Researcher: The target is TOM20 homolog, a mitochondrial import receptor subunit. Every contact and outcome here is a structure prediction model's reading of the interface, not a laboratory measurement.
Target sequence: MIGLPDLKDVEAVQKFFLEEVQLGEELLARGDYEKGVDHLSNAVSVCGQPQQLLQVLQQTLPHPVFQMLIQRLPAVRQRFLAGMTAQNLVEDDVE
Starting design, a nanobody: QVQLVESGGGLVQAGGSLRLSCTASGRTDRIKLMAWFRQAPGKEREFLATVNLVLDNTYYMDSVKGRFTISRDKGKNTVYLQMDSLKPEDTAVYYCTASKSIILFPDYWGQGTQVTVSS

Folding the sequences together gives this model.
């Protein structure tokens, strides 16, 4: 299960990124492709340069696994944007 | 903590073949990827091909796809690069690399082996 980090805490986001990558890699190694992809897509969604990370993942993952990741990114990104709103980070434009 | 040793380079005529090998030693239990790069004189290092040691998939850049084949000896932390239909533009120092993660730049580099393709 994925809990959102404190998105205003840069160190928490960086730790979340690294932990999600490591857990994703471990799950893929055990053959749990669906959960592994979920964690990797979380890492992509908080990454500062997601296009560069996706290019690397396209080169290092089996094509079907990479396609699973691509298909999940919109929903995962929407979840992170909703989490930012719930933490009042994105609405700071009125303040 | 990981040592990479390349071998198999040399001089070959255009159209010929070479097989490079790379053996990883040391603390290799965390290595998830091995890859080949090359660097021609005056040019930047160029990624060529990789093999994921956990999932066994391979990937090739278009410049070498169909001519080069990466493979591995599953029990020995050794990867190979079979290079066929070699061209003078393939002349370069070829580097073996290893990575501890599927998302990072190579953590370890070999010293390289020279490949020279003459016309």

Researcher: Counting residues straight along each chain, begin with S101→D in the binder's CDR3. What does it do?

Modeller: Predicted affinity falls, so the starting design remains the incumbent. S101 hydrogen-bonds to the target's E25, while D101 only grazes it. The binder's K32 also loses its packing on E25. A likely reason is charge: aspartate and glutamate are both negative and should repel.

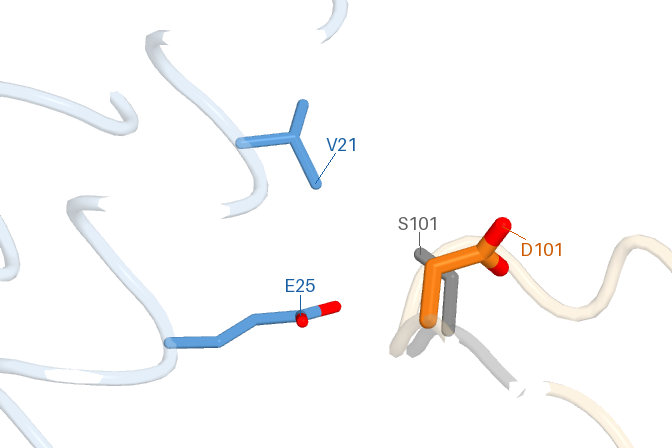
S101→D beside target residues V21 and E25, with the old side chain in gray, the new one in orange and the target in blue. In every panel, a dashed line is a polar contact in that particular model; some don't hold up in repeat predictions, and the text doesn't count them.

Researcher: Next is a triple edit: L55→F + Y59→W in CDR2, and I103→A in CDR3.

Modeller: This variant is far inferior by the score, and the incumbent stays. F55 keeps L55's packing on target L28 and P62 and adds Y33. W59 packs on target Q58 and Q59, where Y59 has only Q59. A103 still meets target V21 but no longer L53, as expected of a smaller side chain. Binder K32 and N57 also lose some packing, on E25 and L61. These mixed changes don't account for so large a drop, and the trial can't say which edit is responsible.

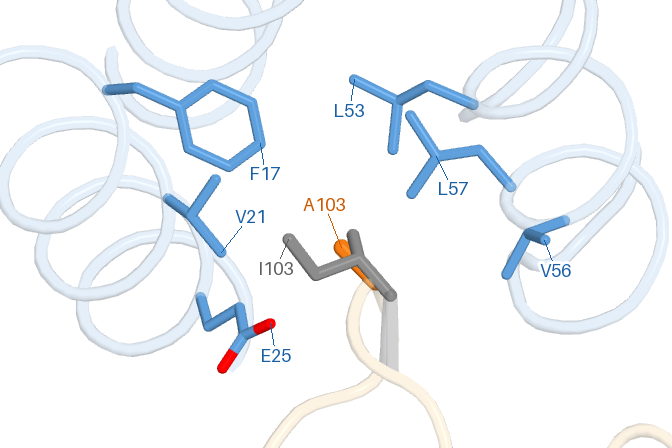
I103→A, with target residues F17, V21, E25, L53, V56 and L57.

Researcher: What about Y59→L alone?

Modeller: It is predicted to be strongly deleterious, so Y59 stays. In the incumbent, Y59 packs on the target's Q59. With L59, the model can't place the complex reliably, so there are no new contacts to read. Leucine is greasy but has no aromatic ring, and that ring may be what this spot needs.

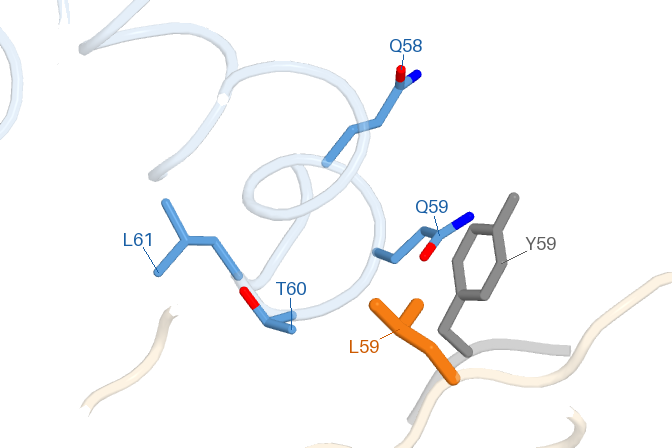
Y59→L, with target residues Q58, Q59, T60 and L61.

Researcher: Then L55→T + Y59→M in CDR2, with S101→R in CDR3?

Modeller: Predicted binding is greatly reduced, and the incumbent is unchanged. The edits replace L55's packing on target L28 and P62, Y59's packing on Q59 and S101's hydrogen bond to E25. The model settles on no dependable arrangement, so the blame can't be divided. Methionine, like leucine, lacks a ring, which may contribute.

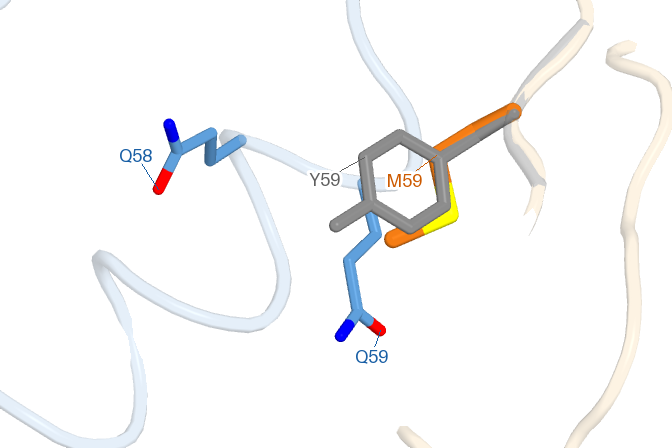
Y59→M near target residues Q58 and Q59, with the variant laid onto the incumbent's pose.

Researcher: Now N57→H, also in CDR2.

Modeller: Predicted to diminish binding, this edit is not carried forward. N57's side chain hydrogen-bonds to the backbone of target T60 and L61 and packs on L61 and P62. H57 keeps that packing and adds T60, but both hydrogen bonds disappear. The extra packing apparently doesn't make up for the lost polar contacts.

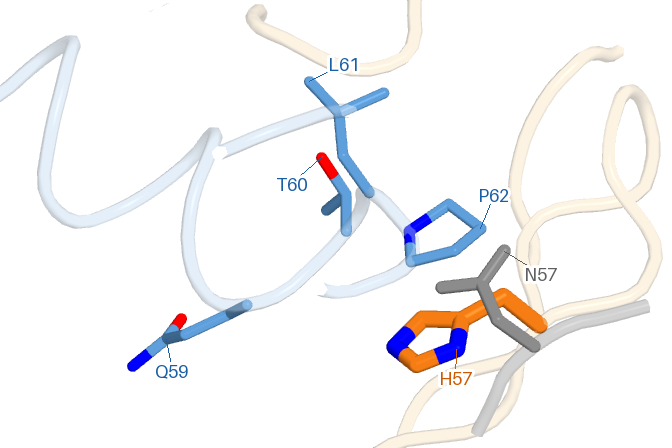
N57→H, with target residues Q59, T60, L61 and P62.

Researcher: How does V54→P + Y59→L + I102→F fare, with two edits in CDR2 and one in CDR3?

Modeller: Much worse than the incumbent, by the score, so the starting design still leads. V54 packs on target A29. I102 packs on E25, L40 and L57, and its backbone hydrogen-bonds to E25 and T60. None of this can be traced in the variant, whose predicted pose is unreliable. Y59→L alone gives the same result, so the trial says little about P54 or F102.

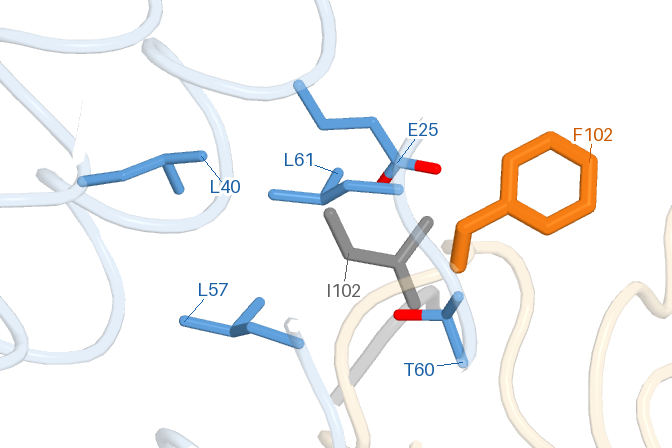
I102→F, with target residues E25, L40, L57, T60 and L61.

Researcher: And L33→N in CDR1, together with N57→Y + Y59→N in CDR2?

Modeller: Predicted affinity drops steeply, and nothing carries forward. L33 packs on target T60, N57 holds the backbone of T60 and L61, and Y59 covers Q59. The model is unsure where the variant sits, so no single edit can be faulted. Asparagine at 59 is another side chain without a ring, in keeping with the Y59→L result.

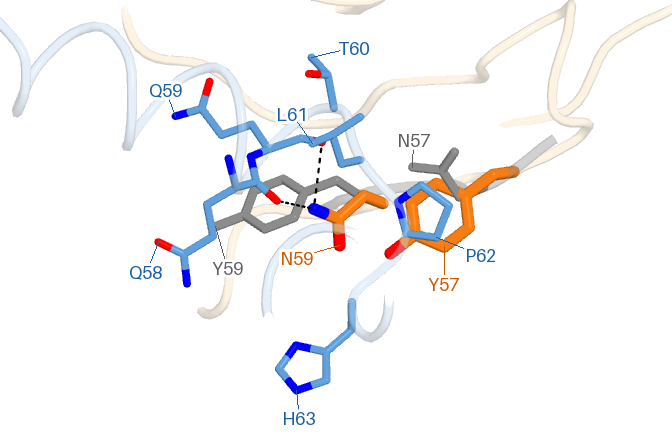
N57→Y and Y59→N, with target residues Q58, Q59, T60, L61, P62 and H63.

Researcher: Try N52→S, a single edit in CDR2.

Modeller: It is strongly deleterious in the predictions, so N52 remains. Its side chain hydrogen-bonds to the backbone of the target's T60. Serine is also polar but shorter, and may not reach. The variant has no trustworthy pose in which to check.

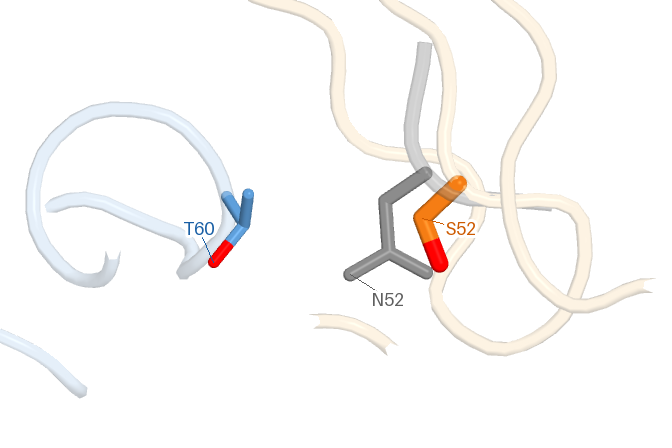
N52→S beside target residue T60.

Researcher: Position 59 again, this time Y59→V.

Modeller: Predicted binding is severely reduced, and the incumbent keeps Y59. Valine is small and has no ring, so it probably can't replace tyrosine's cover over target Q59. As with leucine, confidence in the pose is lost.

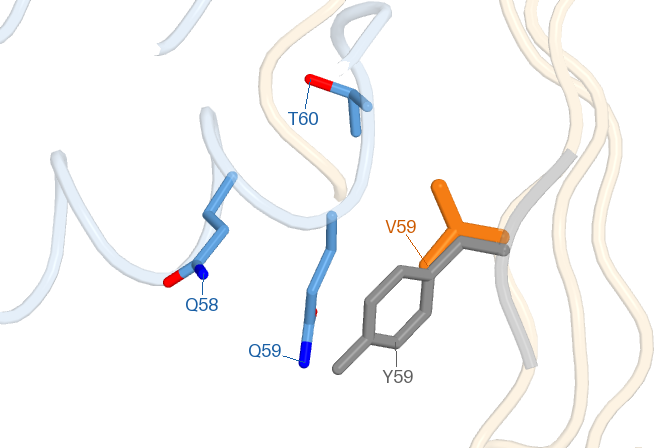
Y59→V, with target residues Q58, Q59 and T60.

Researcher: Next comes Y59→W in CDR2 with I102→W + F105→S in CDR3.

Modeller: Predicted affinity rises, and this variant becomes the incumbent. W59 packs on target Q59, as Y59 did. W102 keeps the backbone hydrogen bonds to E25 and T60 and the packing on E25, but trades L40 and L57 for L28 and L61. Position 105 has no steady target contact before or after, and K32's packing on E25 is lost. Tryptophan's broad aromatic surface may help, though the three edits aren't separated.

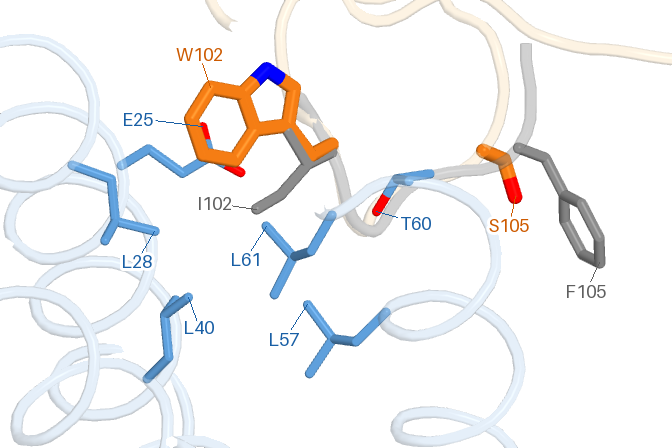
I102→W and F105→S, with target residues E25, L28, L40, L57, T60 and L61.

Researcher: On that new incumbent, what does S101→L do?

Modeller: It is far inferior by the score, so S101 stays. The hydrogen bond to target E25 is gone, L101 packs on T60 instead, and the binder adopts a different pose. Leucine can't form that side-chain hydrogen bond, which probably matters here.

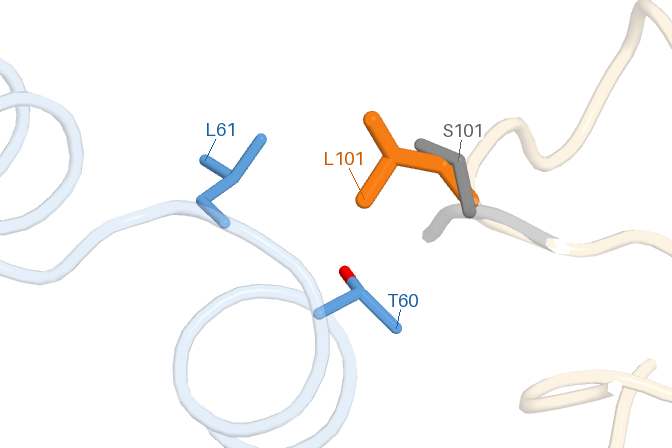
S101→L near target residues T60 and L61, with the old binder laid onto the new pose.

Researcher: What of N52→T + N57→I + W59→N, all in CDR2?

Modeller: Predicted binding collapses, and the incumbent holds. The edits remove two asparagines that hydrogen-bond to the target's backbone, N52 at T60 and N57 at T60 and L61, along with the tryptophan on Q59. The new pose is too uncertain to interpret. Isoleucine can't hydrogen-bond through its side chain, but the shares of the loss remain unknown.

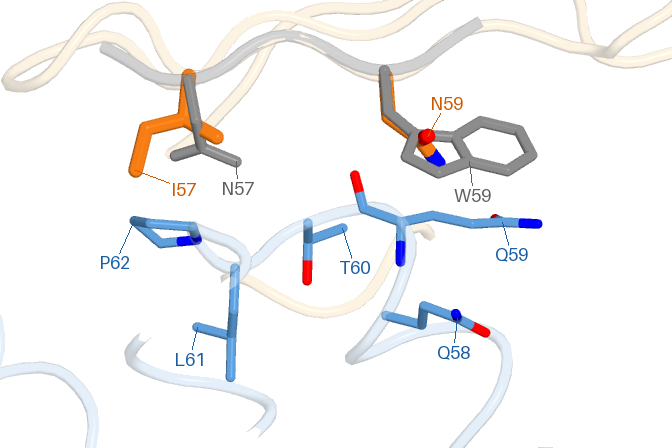
N57→I and W59→N, with target residues Q58, Q59, T60, L61 and P62, and the variant laid onto the incumbent's pose.

Researcher: And W59→L on its own?

Modeller: The edit is predicted to be highly deleterious; W59 is kept. It packs on target Q59, and once leucine takes its place the model loses its grip on the pose. This matches Y59→L, again suggesting that an aromatic ring matters more here than greasiness alone.

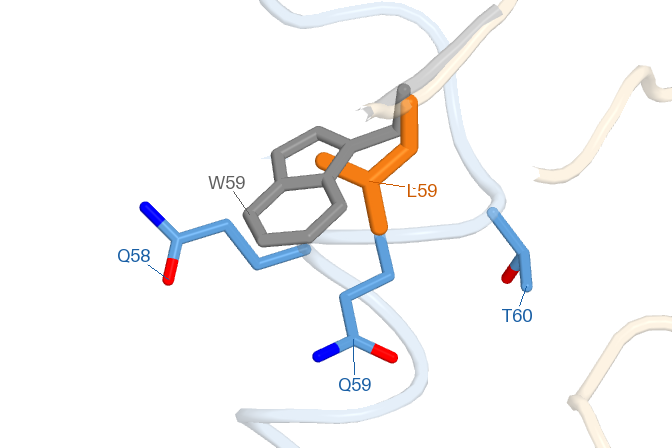
W59→L, with target residues Q58, Q59 and T60, and the variant laid onto the incumbent's pose.

Researcher: L55→F now comes up as a single edit.

Modeller: It is predicted to boost binding and becomes the new incumbent. L55 packs only on target P62 in this background, while F55 reaches L28, Y33 and P62. There are costs: K32 swaps its salt bridge with E25 for packing, F47 leaves Q59, and N57 loses its packing on L61. The larger aromatic side chain plausibly outweighs them.

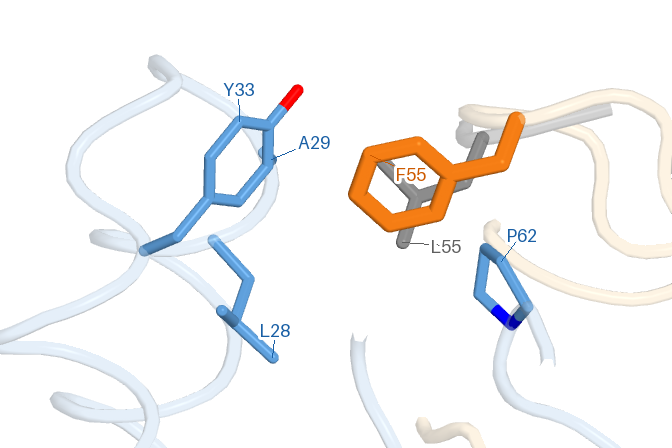
L55→F, with target residues L28, A29, Y33 and P62.

Researcher: Then V54→I in CDR2, with I103→A + L104→G in CDR3?

Modeller: This variant is superior by the score and takes over as the incumbent. I54 still packs on target A29. A103 keeps V21 and gives up L53, V56 and L57, but its backbone gains a hydrogen bond to E25. G104 just brushes V56, where L104 had no steady contact, and W102 adds packing on T60. Less bulk at 103 may let the loop sit closer to E25, but the gain belongs to the trio.

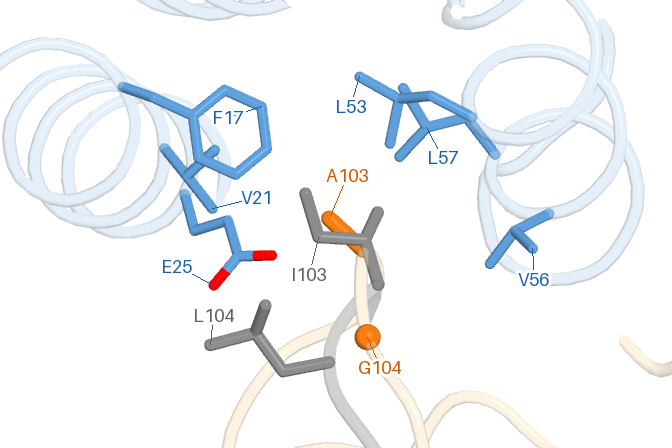
I103→A and L104→G, with target residues F17, V21, E25, L53, V56 and L57.

Researcher: How about W59→L + W102→K + G104→L?

Modeller: Predicted binding is reduced, so the incumbent stands. The pose shifts: L59 packs on target Q52 and L53, and L104 packs on F17, L18 and V21, with backbone hydrogen bonds to Q22 and E25. K102 keeps only its packing on E25, losing L28, T60, L61 and both backbone hydrogen bonds. The new contacts seem not to repay the loss of two broad aromatic side chains.

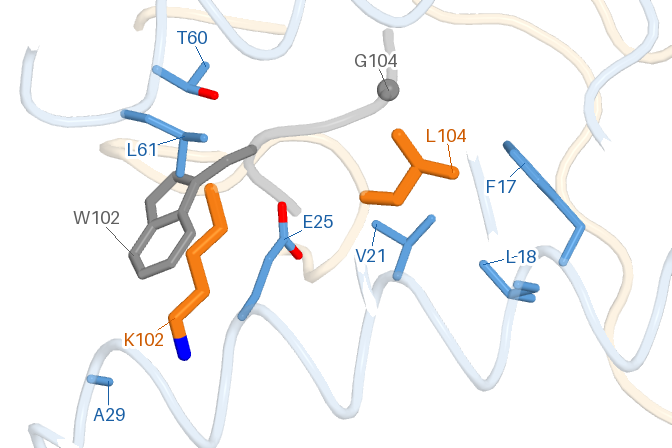
W102→K and G104→L, with target residues F17, L18, V21, E25, A29, T60 and L61.

Researcher: Now R30→I in CDR1, plus W102→L + A103→V in CDR3.

Modeller: Predicted affinity falls heavily, and the incumbent is retained. Position 30 has no steady target contact either way. L102 keeps the backbone hydrogen bonds to E25 and T60 but packs only on E25, as its smaller size might suggest. V103 regains L53, V56 and L57 beside V21, yet loses its backbone hydrogen bond to E25. The edits aren't separated.

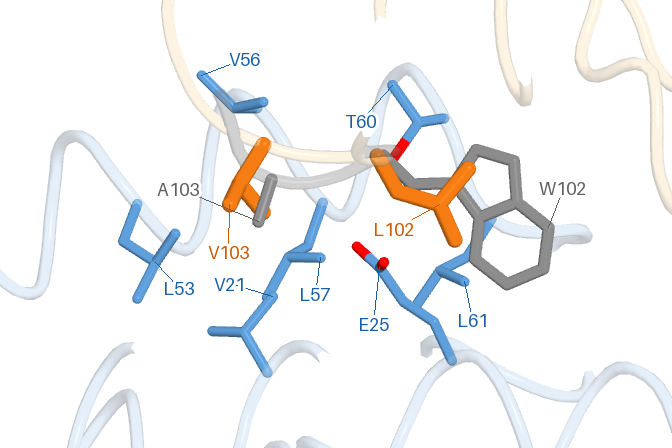
W102→L and A103→V, with target residues V21, E25, L53, V56, L57, T60 and L61.

Researcher: And L33→N in CDR1 + T50→H in CDR2 + S101→D in CDR3?

Modeller: By the score it is far inferior, and the incumbent is kept. L33 packs on target T60, T50 only skims Q59, and S101 hydrogen-bonds to E25. The variant has no dependable pose. Aspartate facing E25 again puts two negative charges together, but the other edits may also contribute.

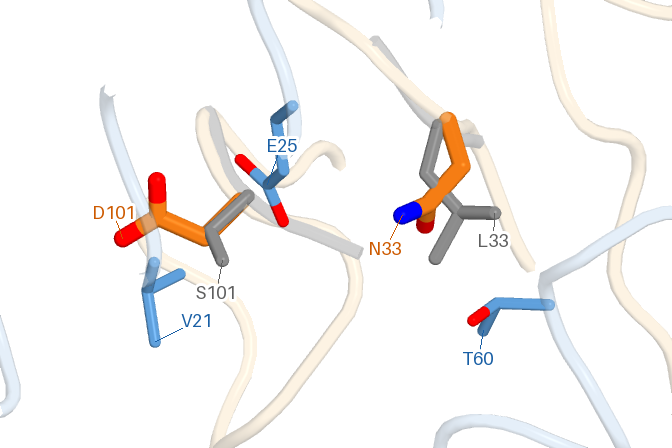
L33→N and S101→D, with target residues V21, E25 and T60, and the variant laid onto the incumbent's pose.

Researcher: Which design leads at the end?

Modeller: The variant that brought in V54→I + I103→A + L104→G, on top of the earlier gains. Its predicted affinity is far above the starting design's.
Final design: QVQLVESGGGLVQAGGSLRLSCTASGRTDRIKLMAWFRQAPGKEREFLATVNLIFDNTWYMDSVKGRFTISRDKGKNTVYLQMDSLKPEDTAVYYCTASKSWAGSPDYWGQGTQVTVSS

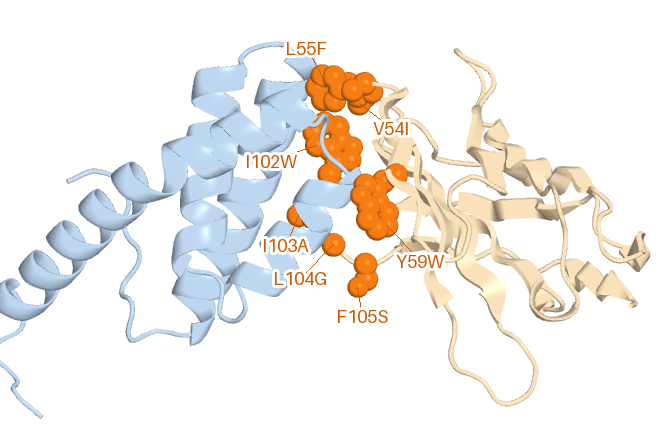
The whole final complex, with the target in pale blue, the binder in pale orange and the side chains that differ from the start as orange spheres.

Researcher: So what does this target want from a binder?

Modeller: The predictions favor an aromatic side chain at 59, over the target's Q59. Tyrosine and tryptophan both serve, while leucine and valine fail even as single edits. They also favor asparagine at 52 and 57, gripping the backbone of T60 and L61: serine at 52 and histidine at 57 each do worse alone.

At 101, facing E25, a small polar serine is preferred. Avoid aspartate, which brings a like charge, and leucine, which can't make the hydrogen bond. At 55, phenylalanine suits the greasy patch of L28, Y33 and P62, and helps as a single edit in the tryptophan-bearing background.

Other lessons are less certain because edits came together. Tryptophan at 102 looks favorable across E25, L28, T60 and L61, and both variants that replace it with lysine or leucine are inferior. Alanine at 103 appears in one failing trio and one successful one, so its value seems to depend on context. Leucine at 33 and isoleucine at 54 are sensible to keep for their packing on T60 and A29, but neither has been tested alone.